# Mutating a minibinder against a bacterial VOC domain-containing protein

The target is a bacterial VOC domain-containing protein.

Target sequence: MINGIGHAALTVENMEASLHFYCDILGFEKAFEIHDDDNQPWIIYIKVGGGQFIELFYGGIHKQEEVPKRIGYDHLCLEVDDIHEIADHLKSKDWPLLVEPQQGKDLNLQCWVKDPDGNRIEFMQLSPDSPQAKAYKK

Starting binder sequence: GYYEQYYKDPEYYKKKMKEKREKAIEEFKKRAEEEGLEYNEYSIANLAQAISNYFRQGGDFDDEEKVEAIINHFLRQLRYDKRKREQ

In silico complex, binder last:
């Protein structure tokens, strides 16, 4: 029936800035572009591994309200092999960390940033003894 | 109104949207160049989708103030991008 999450979709204010973050900083590949019914550029697909994508939509104009614990979508999590490697890489690119590498209550290692539009991004290193790792193996 | 025109003549609606979109793009380019601001295919596509979305959501083709506000939004983004590059 359902095989998993296919993609996350973001409407972006500045496509060049978003491509810089996801492709130049994070190293993902721009896969392809979709045009709308008027044959205008509409969506850019970013390949993020595991058969999954991030969709970046042109045309963002209304900014999200920045308030504590806004109801709705909270964050995107990107799995990494080495939490310190990604943290060091982000620092080498002068991309600010919101949260330095640490172990979460789920026993996984994590660190956090914001993308250019203020979306919260978690990087997560799966710990072999975590509840998530055990649930996946079942 | 213009919603009714769309339902009666979809070709007119699509043609009018294209004309308004193209005019907005040319105005954006002109004003960006007058200010010495750099733009590219991404900034043009972003403006084009914002204009199209405004009309698709029922925006008035004759509301020149709304279209102008959208153009100004993206010019402000170009000014912000220029300041970031100069840091």
């Amino acid at each position: 029936m359902i095989n998993g999450i296919g993609h996350a979709a973001l409407t972006v204010e500045n496509m060049e800035a978003s491509l810089h973050f996801y492709c130049d900083i994070l190293g993902f590949e721009k896969a392809f572009e979709i045009h709308d019914d008027d044959n205008q550029p509409w969506i850019i697909y970013i390949k993020v591994g595991g058969g999954q994508f991030i969709e970046l939509f042109y045309g963002g104009i209304h900014k999200q309200e920045e308030v504590p614990k806004r109801i709705g979508y909270d964050h995107l999590c990107l799995e990494v092999d080495d939490i310190h490697e990604i943290a060091d890489h982000l620092k080498s690119k002068d991309w600010p960390l919101l949260v330095e590498p640490q172990q979460g209550k789920d026993l996984n290692l994590q660190c956090w940033v914001k993308d250019p539009d203020g979306n919260r991004i978690e990087f997560m290193q799966l710990s072999p003894d975590s509840p998530q790792a055990k649930a996946y193996k079942k | 109104g213009y919603y009714e025109q769309y339902y009666k003549d979809p070709e007119y609606y699509k043609k009018k949207m294209k004309e308004k979109r193209e005019k907005a793009i040319e105005e954006f380019k002109k004003r960006a160049e007058e200010e010495g601001l750099e733009y590219n295919e991404y900034s043009i596509a972003n403006l084009a989708q914002a204009i199209s979305n405004y009309f698709r959501q029922g925006g008035d083709f004759d509301d020149e103030e709304k279209v102008e506000a959208i153009i100004n939004h993206f010019l402000r983004q170009l000014r912000y991008d220029k300041r970031k590059r100069e840091q």

All structures and binding outcomes described here are computed predictions, not measurements.

## Round 1: Gln77→Val

The binder mutation Gln77→Val, in helix 4, is favored by the calculation. Both side chains rest against target Glu13 and Asn14, so compact, nonpolar valine may simply fit this loop better. Binder Asn46 loses a hydrogen bond to the target's Gly59 backbone. This variant becomes the template, the best design so far, on which further mutations are made.

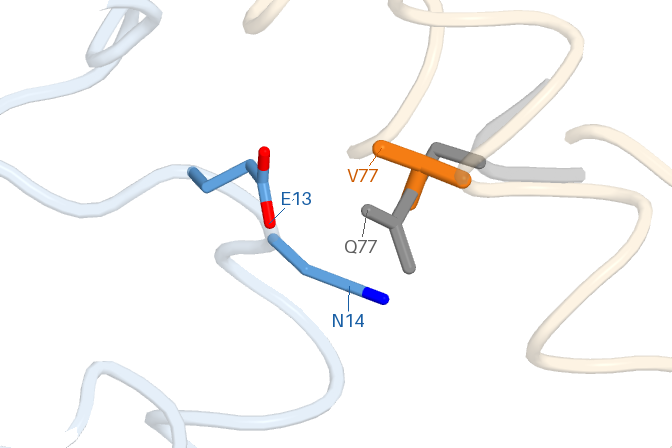
Gln77→Val beside target Glu13 and Asn14, with the old side chain gray, the new one orange and target residues blue. Only one of the repeated predictions is pictured each time, with dashes for its possible hydrogen bonds; the discussion ignores those that don't recur across predictions.

## Round 2: Phe74→Gln

Phe74→Gln, also in helix 4, leaves predicted binding about the same. Phenylalanine only grazes target Glu13, Gly60 and Ile61, and glutamine makes no lasting contact, so there is apparently little to lose. The template keeps phenylalanine.

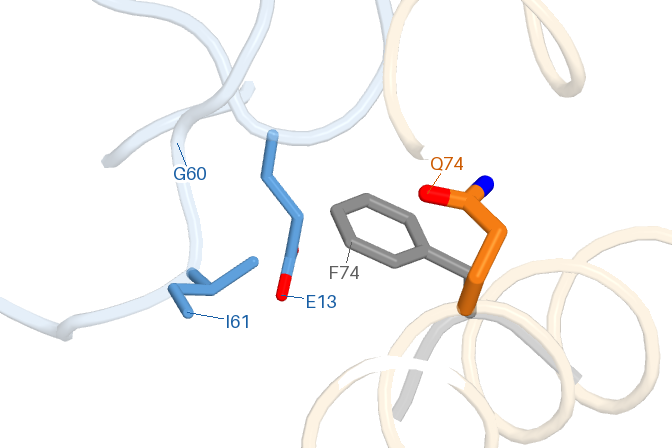
Phe74→Gln with target Glu13, Gly60 and Ile61.

## Round 3: Gln49→Ile

In helix 3, Gln49→Ile is predicted to destabilize the complex. Glutamine hydrogen-bonds to target Asp36 and the Pro41 backbone while lying against Trp42 and Tyr58. Isoleucine retains the aromatic neighbors and packs against target Pro41 and Gly59, but cannot make those bonds, which probably explains the loss. Gln49 stays.

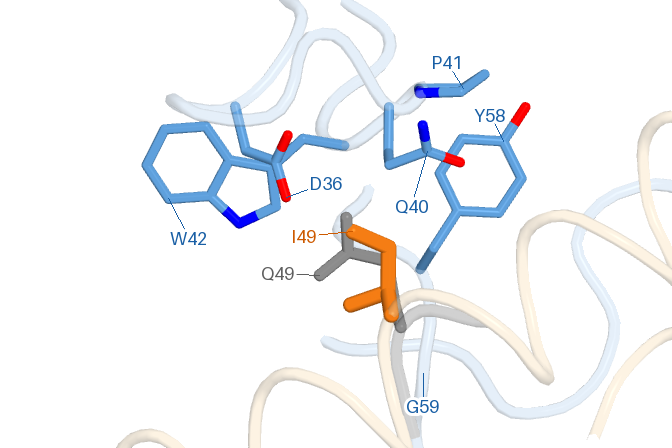
Gln49→Ile among target Asp36, Pro41, Trp42, Tyr58 and Gly59.

## Round 4: Ala50→Gln

Ala50→Gln gives a poorer predicted binder and is dropped. The helix 3 alanine sits on target Gly59, whereas glutamine reaches Ile61 instead. Glycine allows a close approach, which a methyl group may exploit better than a long polar chain.

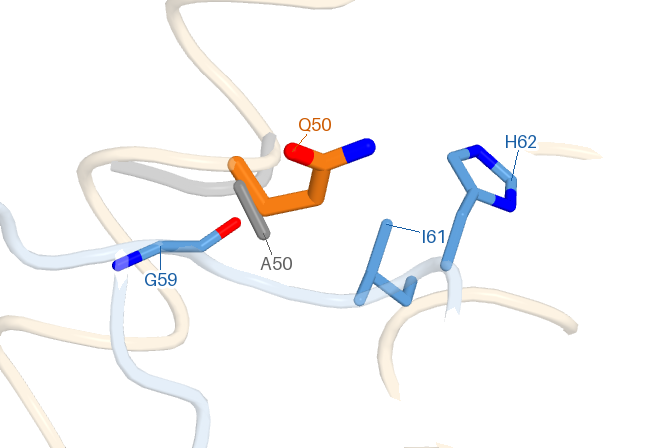
Ala50→Gln near target Gly59, Ile61 and His62.

## Round 5: Phe74→Ile

The calculation is essentially indifferent to Phe74→Ile. Isoleucine merely brushes target Ile61, so one marginal hydrophobic contact replaces another. Elsewhere, binder Arg21 gains a salt bridge to target Asp36, and binder Arg56 loses one to target Asp38. The template is unchanged.

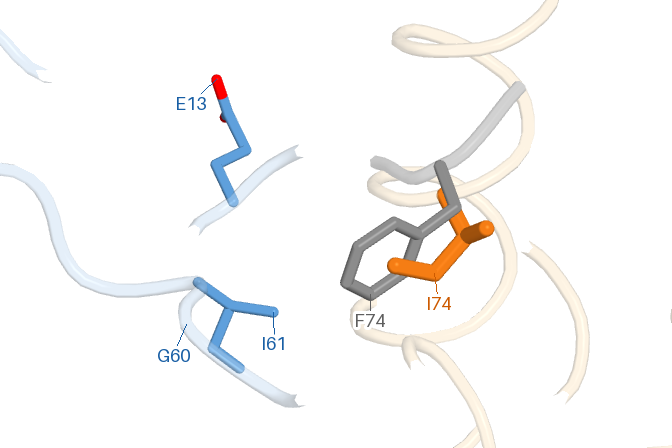
Phe74→Ile with target Glu13, Gly60 and Ile61.

## Round 6: Val77→Asp

Val77→Asp is strongly disfavored by the calculation. Aspartate gives up valine's contact with target Asn14 and places a negative charge beside target Glu13. Repulsion between the carboxylates is a likely cause, and valine is retained.

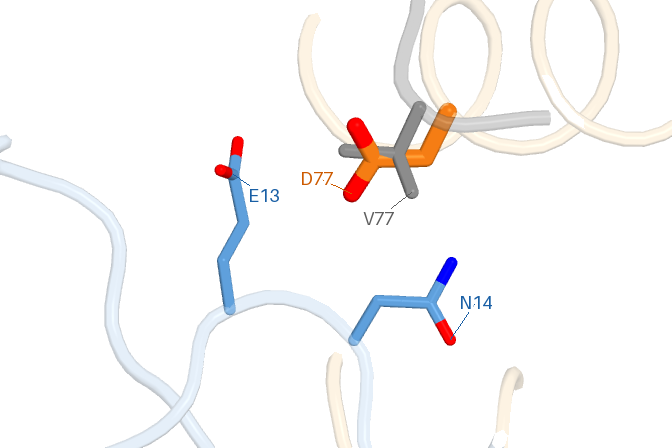
Val77→Asp beside target Glu13 and Asn14.

## Round 7: Tyr7→Lys and Ala48→Gly

Together, Tyr7→Lys and Ala48→Gly make little predicted difference. Position 7, in helix 1, has no persistent target contact with either side chain. In helix 3, glycine removes only a glancing touch on target Gln40. Neither mutation is kept.

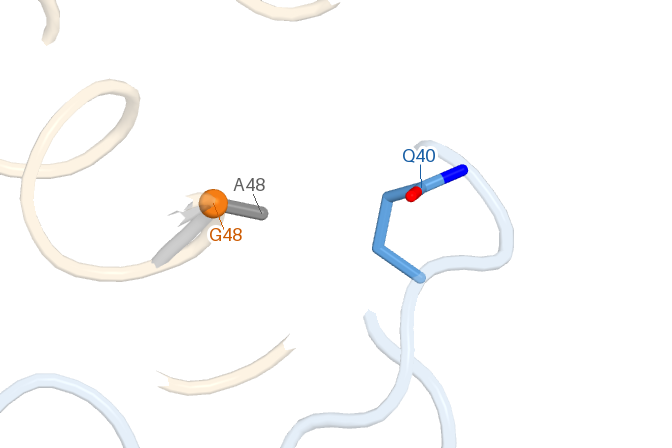
Ala48→Gly near target Gln40.

## Round 8: Asp81→Glu

Asp81→Glu is neutral in the calculation. Either acid hydrogen-bonds from helix 4 to target Asn14, suggesting that this contact tolerates the extra length. The template keeps aspartate.

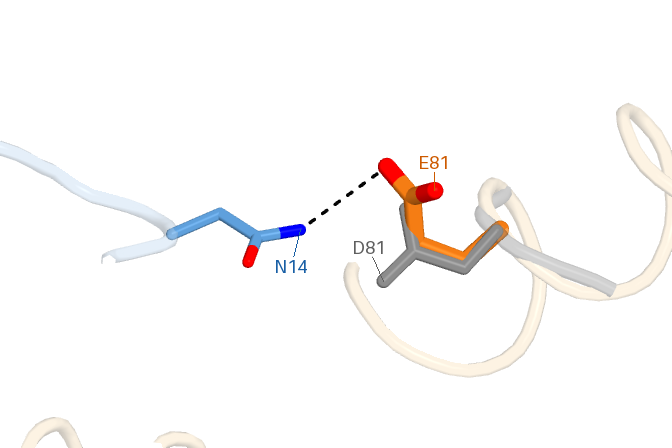
Asp81→Glu beside target Asn14.

## Round 9: Gln49→Leu

With Gln49→Leu, the design is a poorer predicted binder. Leucine preserves packing against target Trp42 and Tyr58 but forfeits the hydrogen bonds to Asp36 and the Pro41 backbone. Binder Tyr42 also loses its bond to target Lys30. As with isoleucine, hydrophobic contact seems unable to replace the amide, so Gln49 remains.

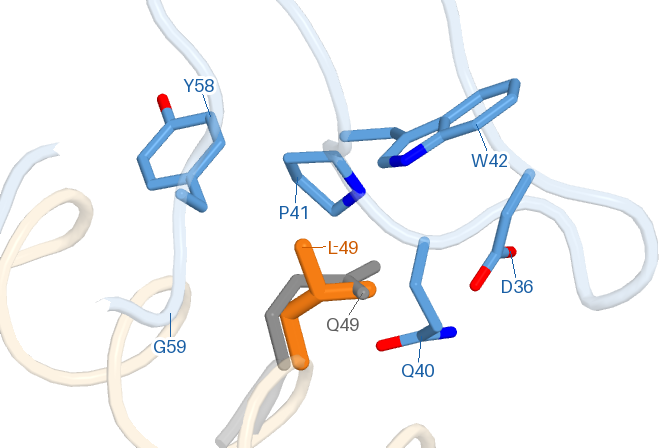
Gln49→Leu among target Asp36, Pro41, Trp42 and Tyr58.

## Round 10: Asn40→Tyr

The calculation disfavors Asn40→Tyr, in the loop before helix 3. Asparagine hydrogen-bonds to target Glu16, while the bulkier tyrosine finds no stable partner. Nearby, binder Asn46 shifts its hydrogen bond from the backbone of target Glu13 to that of Met15. The lost Glu16 bond is a plausible cause, and Asn40 stays.

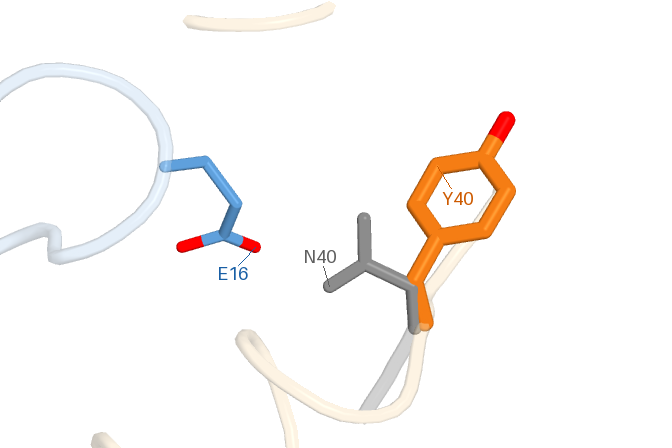
Asn40→Tyr near target Glu16.

## Round 11: Met17→Leu

Predicted stability hardly moves with Met17→Leu, in helix 2. Both residues only skim target Asp38, consistent with a peripheral position. Methionine is retained.

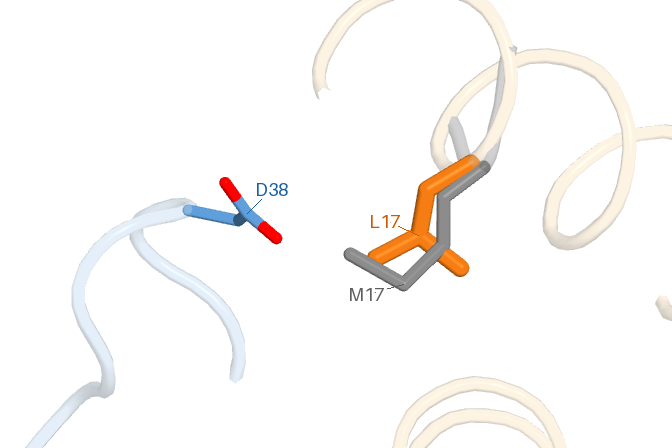
Met17→Leu near target Asp38.

## Round 12: Tyr42→Glu

Tyr42→Glu is predicted to destabilize the complex and is discarded. From helix 3, tyrosine covers target Met15, Glu16, Leu19 and Tyr58 and hydrogen-bonds to Lys30. Glutamate keeps only the Met15 and Tyr58 contacts. This largely nonpolar patch probably suits a broad ring better than a charged chain.

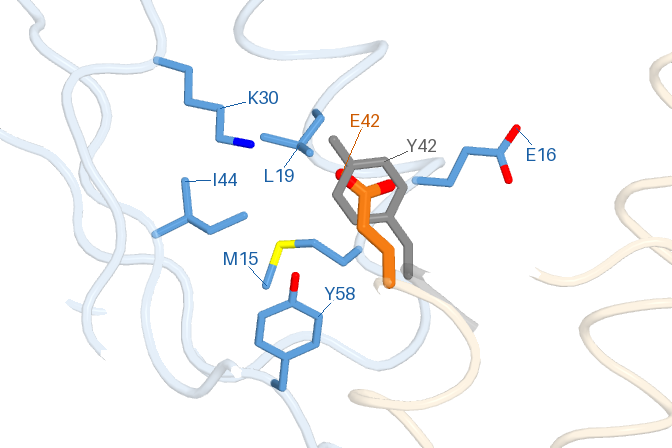
Tyr42→Glu among target Met15, Glu16, Leu19, Lys30 and Tyr58.

## Round 13: Ala48→Gln and Ala50→Glu

Combining Ala48→Gln with Ala50→Glu yields a much poorer predicted binder. Gln48 turns a faint contact with target Gln40 into packing and a hydrogen bond, and Glu50 touches target Ile61 as well as Gly59. Binder Tyr42 loses its bond to target Lys30. The added contacts do not explain the decline. Confining a charge at position 50 may be costly, but neither mutation is isolated, and both are dropped.

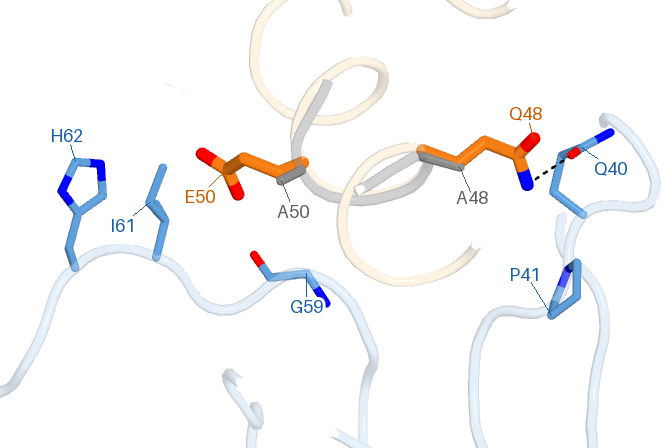
Ala48→Gln and Ala50→Glu with target Gln40, Gly59 and Ile61.

## Round 14: Phe74→Tyr and Tyr80→Glu

The helix 4 pair Phe74→Tyr and Tyr80→Glu is predicted to stabilize the complex. Tyrosine's hydroxyl gives the loosely engaged position 74 a hydrogen bond to the target's Gly60 backbone. Position 80, previously without a steady contact, now puts a like charge near target Glu13. The new bond is the more obvious benefit, though the effects cannot be separated. Both mutations enter the template.

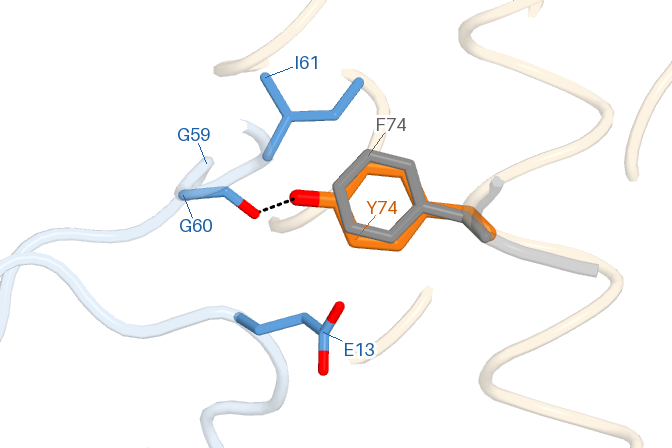
Phe74→Tyr with target Glu13, Gly59, Gly60 and Ile61.

## Round 15: Asn46→Asp

Asn46→Asp, in helix 3, produces a better predicted binder and is carried forward. In the template, asparagine only grazes target residues 13 to 15, Tyr58 and Gly59. Aspartate hydrogen-bonds to the backbone of target Met15 and Gly59, plausibly because a carboxylate is a good acceptor for backbone NH groups. Binder Tyr74 also gains a bond to the target's Glu13 backbone and packing against Ile61.

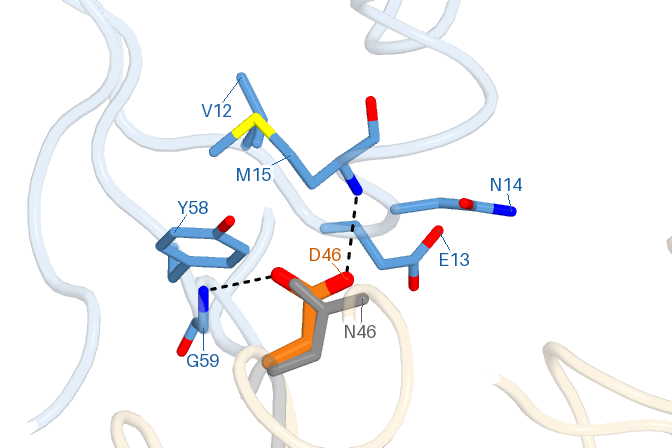
Asn46→Asp among target Glu13, Asn14, Met15, Tyr58 and Gly59.

## Round 16: Arg56→Lys

Arg56→Lys, in helix 3, has no clear effect on predicted binding. Arginine forms salt bridges with target Asp36 and Asp38, which lysine scarcely reaches. Those bridges may contribute less than their appearance suggests. The template keeps arginine.

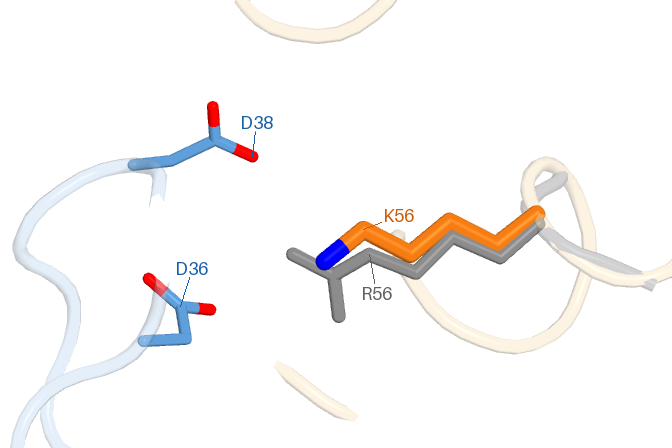
Arg56→Lys beside target Asp36 and Asp38.

## Round 17: Tyr12→Leu and Val77→Gln

Tyr12→Leu with Val77→Gln is disfavored by the calculation. Position 12, in helix 2, holds no regular target contact in either form. Gln77 keeps valine's contact with target Glu13 but not Asn14, and binder Tyr74 loses the contacts gained in round 15. Round 1 points toward position 77 as the cause, although Leu12 may contribute. Neither is adopted.

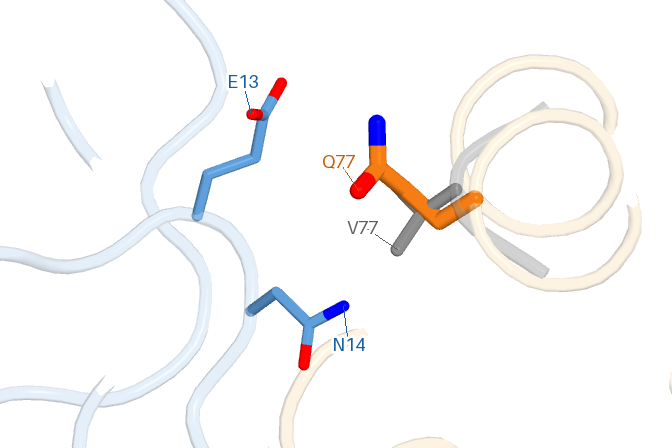
Val77→Gln beside target Glu13 and Asn14.

## Round 18: Asp46→Asn and Ala50→Gly

Asp46→Asn and Ala50→Gly together are predicted to destabilize the complex greatly. Asparagine trades the bonds to the target backbone at Met15 and Gly59 for one at Glu13. Glycine loses most of alanine's contact with target Gly59 and may also loosen helix 3. Each mutation's share is unknown, and the template stands.

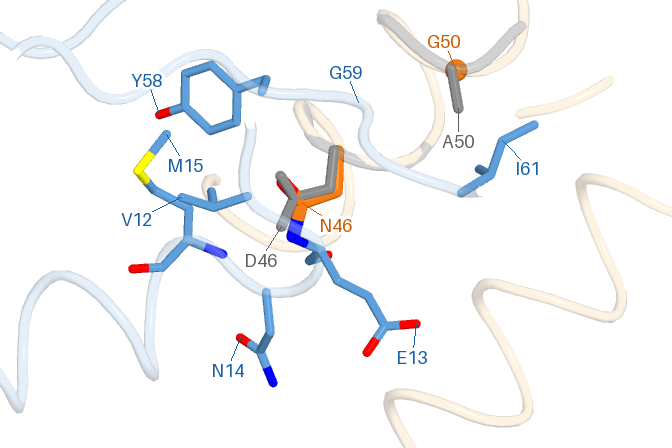
Asp46→Asn and Ala50→Gly with target Glu13, Met15, Gly59 and Ile61.

## Round 19: Tyr74→His

Tyr74→His gives a comparable predicted binder, so tyrosine stays. Tyrosine bonds to the target backbone at Glu13 and Gly60 and lies against Gly59 and Ile61, whereas histidine only brushes Glu13 and Ile61. Binder Asp46 also loses its bond to target Gly59. The contacts do not explain this tolerance, which cautions against crediting Tyr74 alone for round 14.

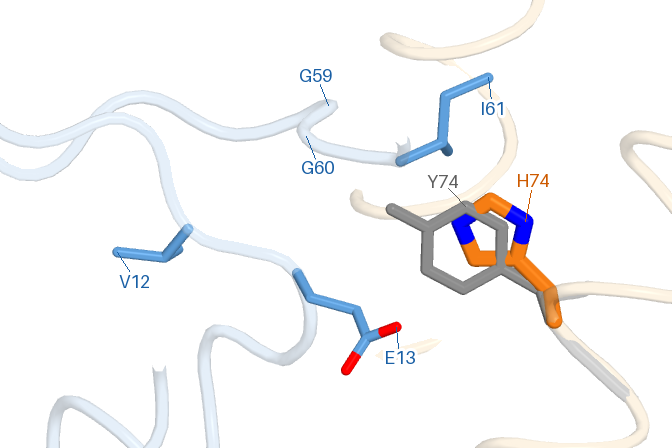
Tyr74→His with target Glu13, Gly59, Gly60 and Ile61.

## The resulting design

The best design is the template from round 15, carrying Asn46→Asp, Phe74→Tyr, Gln77→Val and Tyr80→Glu. It is a far better predicted binder than the starting design, and its interface is modelled with confidence.

Final sequence: GYYEQYYKDPEYYKKKMKEKREKAIEEFKKRAEEEGLEYNEYSIADLAQAISNYFRQGGDFDDEEKVEAIINHYLRVLREDKRKREQ

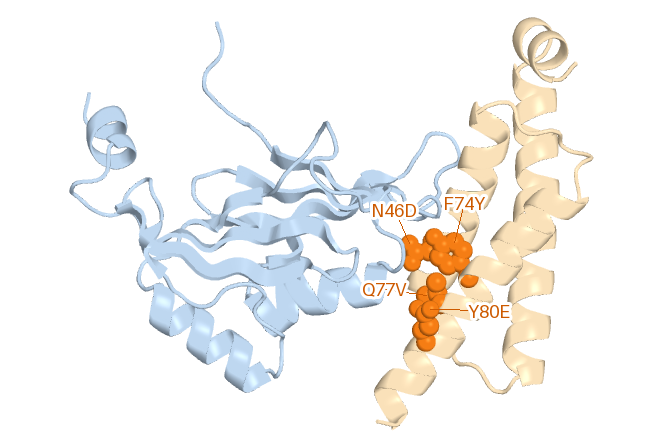
The final complex, with the target pale blue, the binder pale orange and side chains that differ from the start as orange spheres.

## What this target wants from a binder

The predictions favor an interface built on binder helix 3 and its preceding loop. Asn40 bonds to target Glu16, and aromatic Tyr42 covers the target's Met15, Leu19 and Tyr58. Asp46 accepts hydrogen bonds from the target backbone, while Gln49 combines polar bonds with packing against target Trp42 and Tyr58. Small Ala50 fits against target Gly59.

On helix 4, the calculation prefers compact, nonpolar valine at position 77, facing target Glu13 and Asn14. Tyr74 is favored in combination with Glu80, though histidine serves about as well at 74. Conservative mutations at binder positions 17, 56 and 81 matter little.

The predictions argue against an acid at binder position 42 and especially at 77, aliphatic replacements for Gln49, and a bulky ring at 40. Every tested design that replaces Ala50, alone or with another mutation, is also disfavored.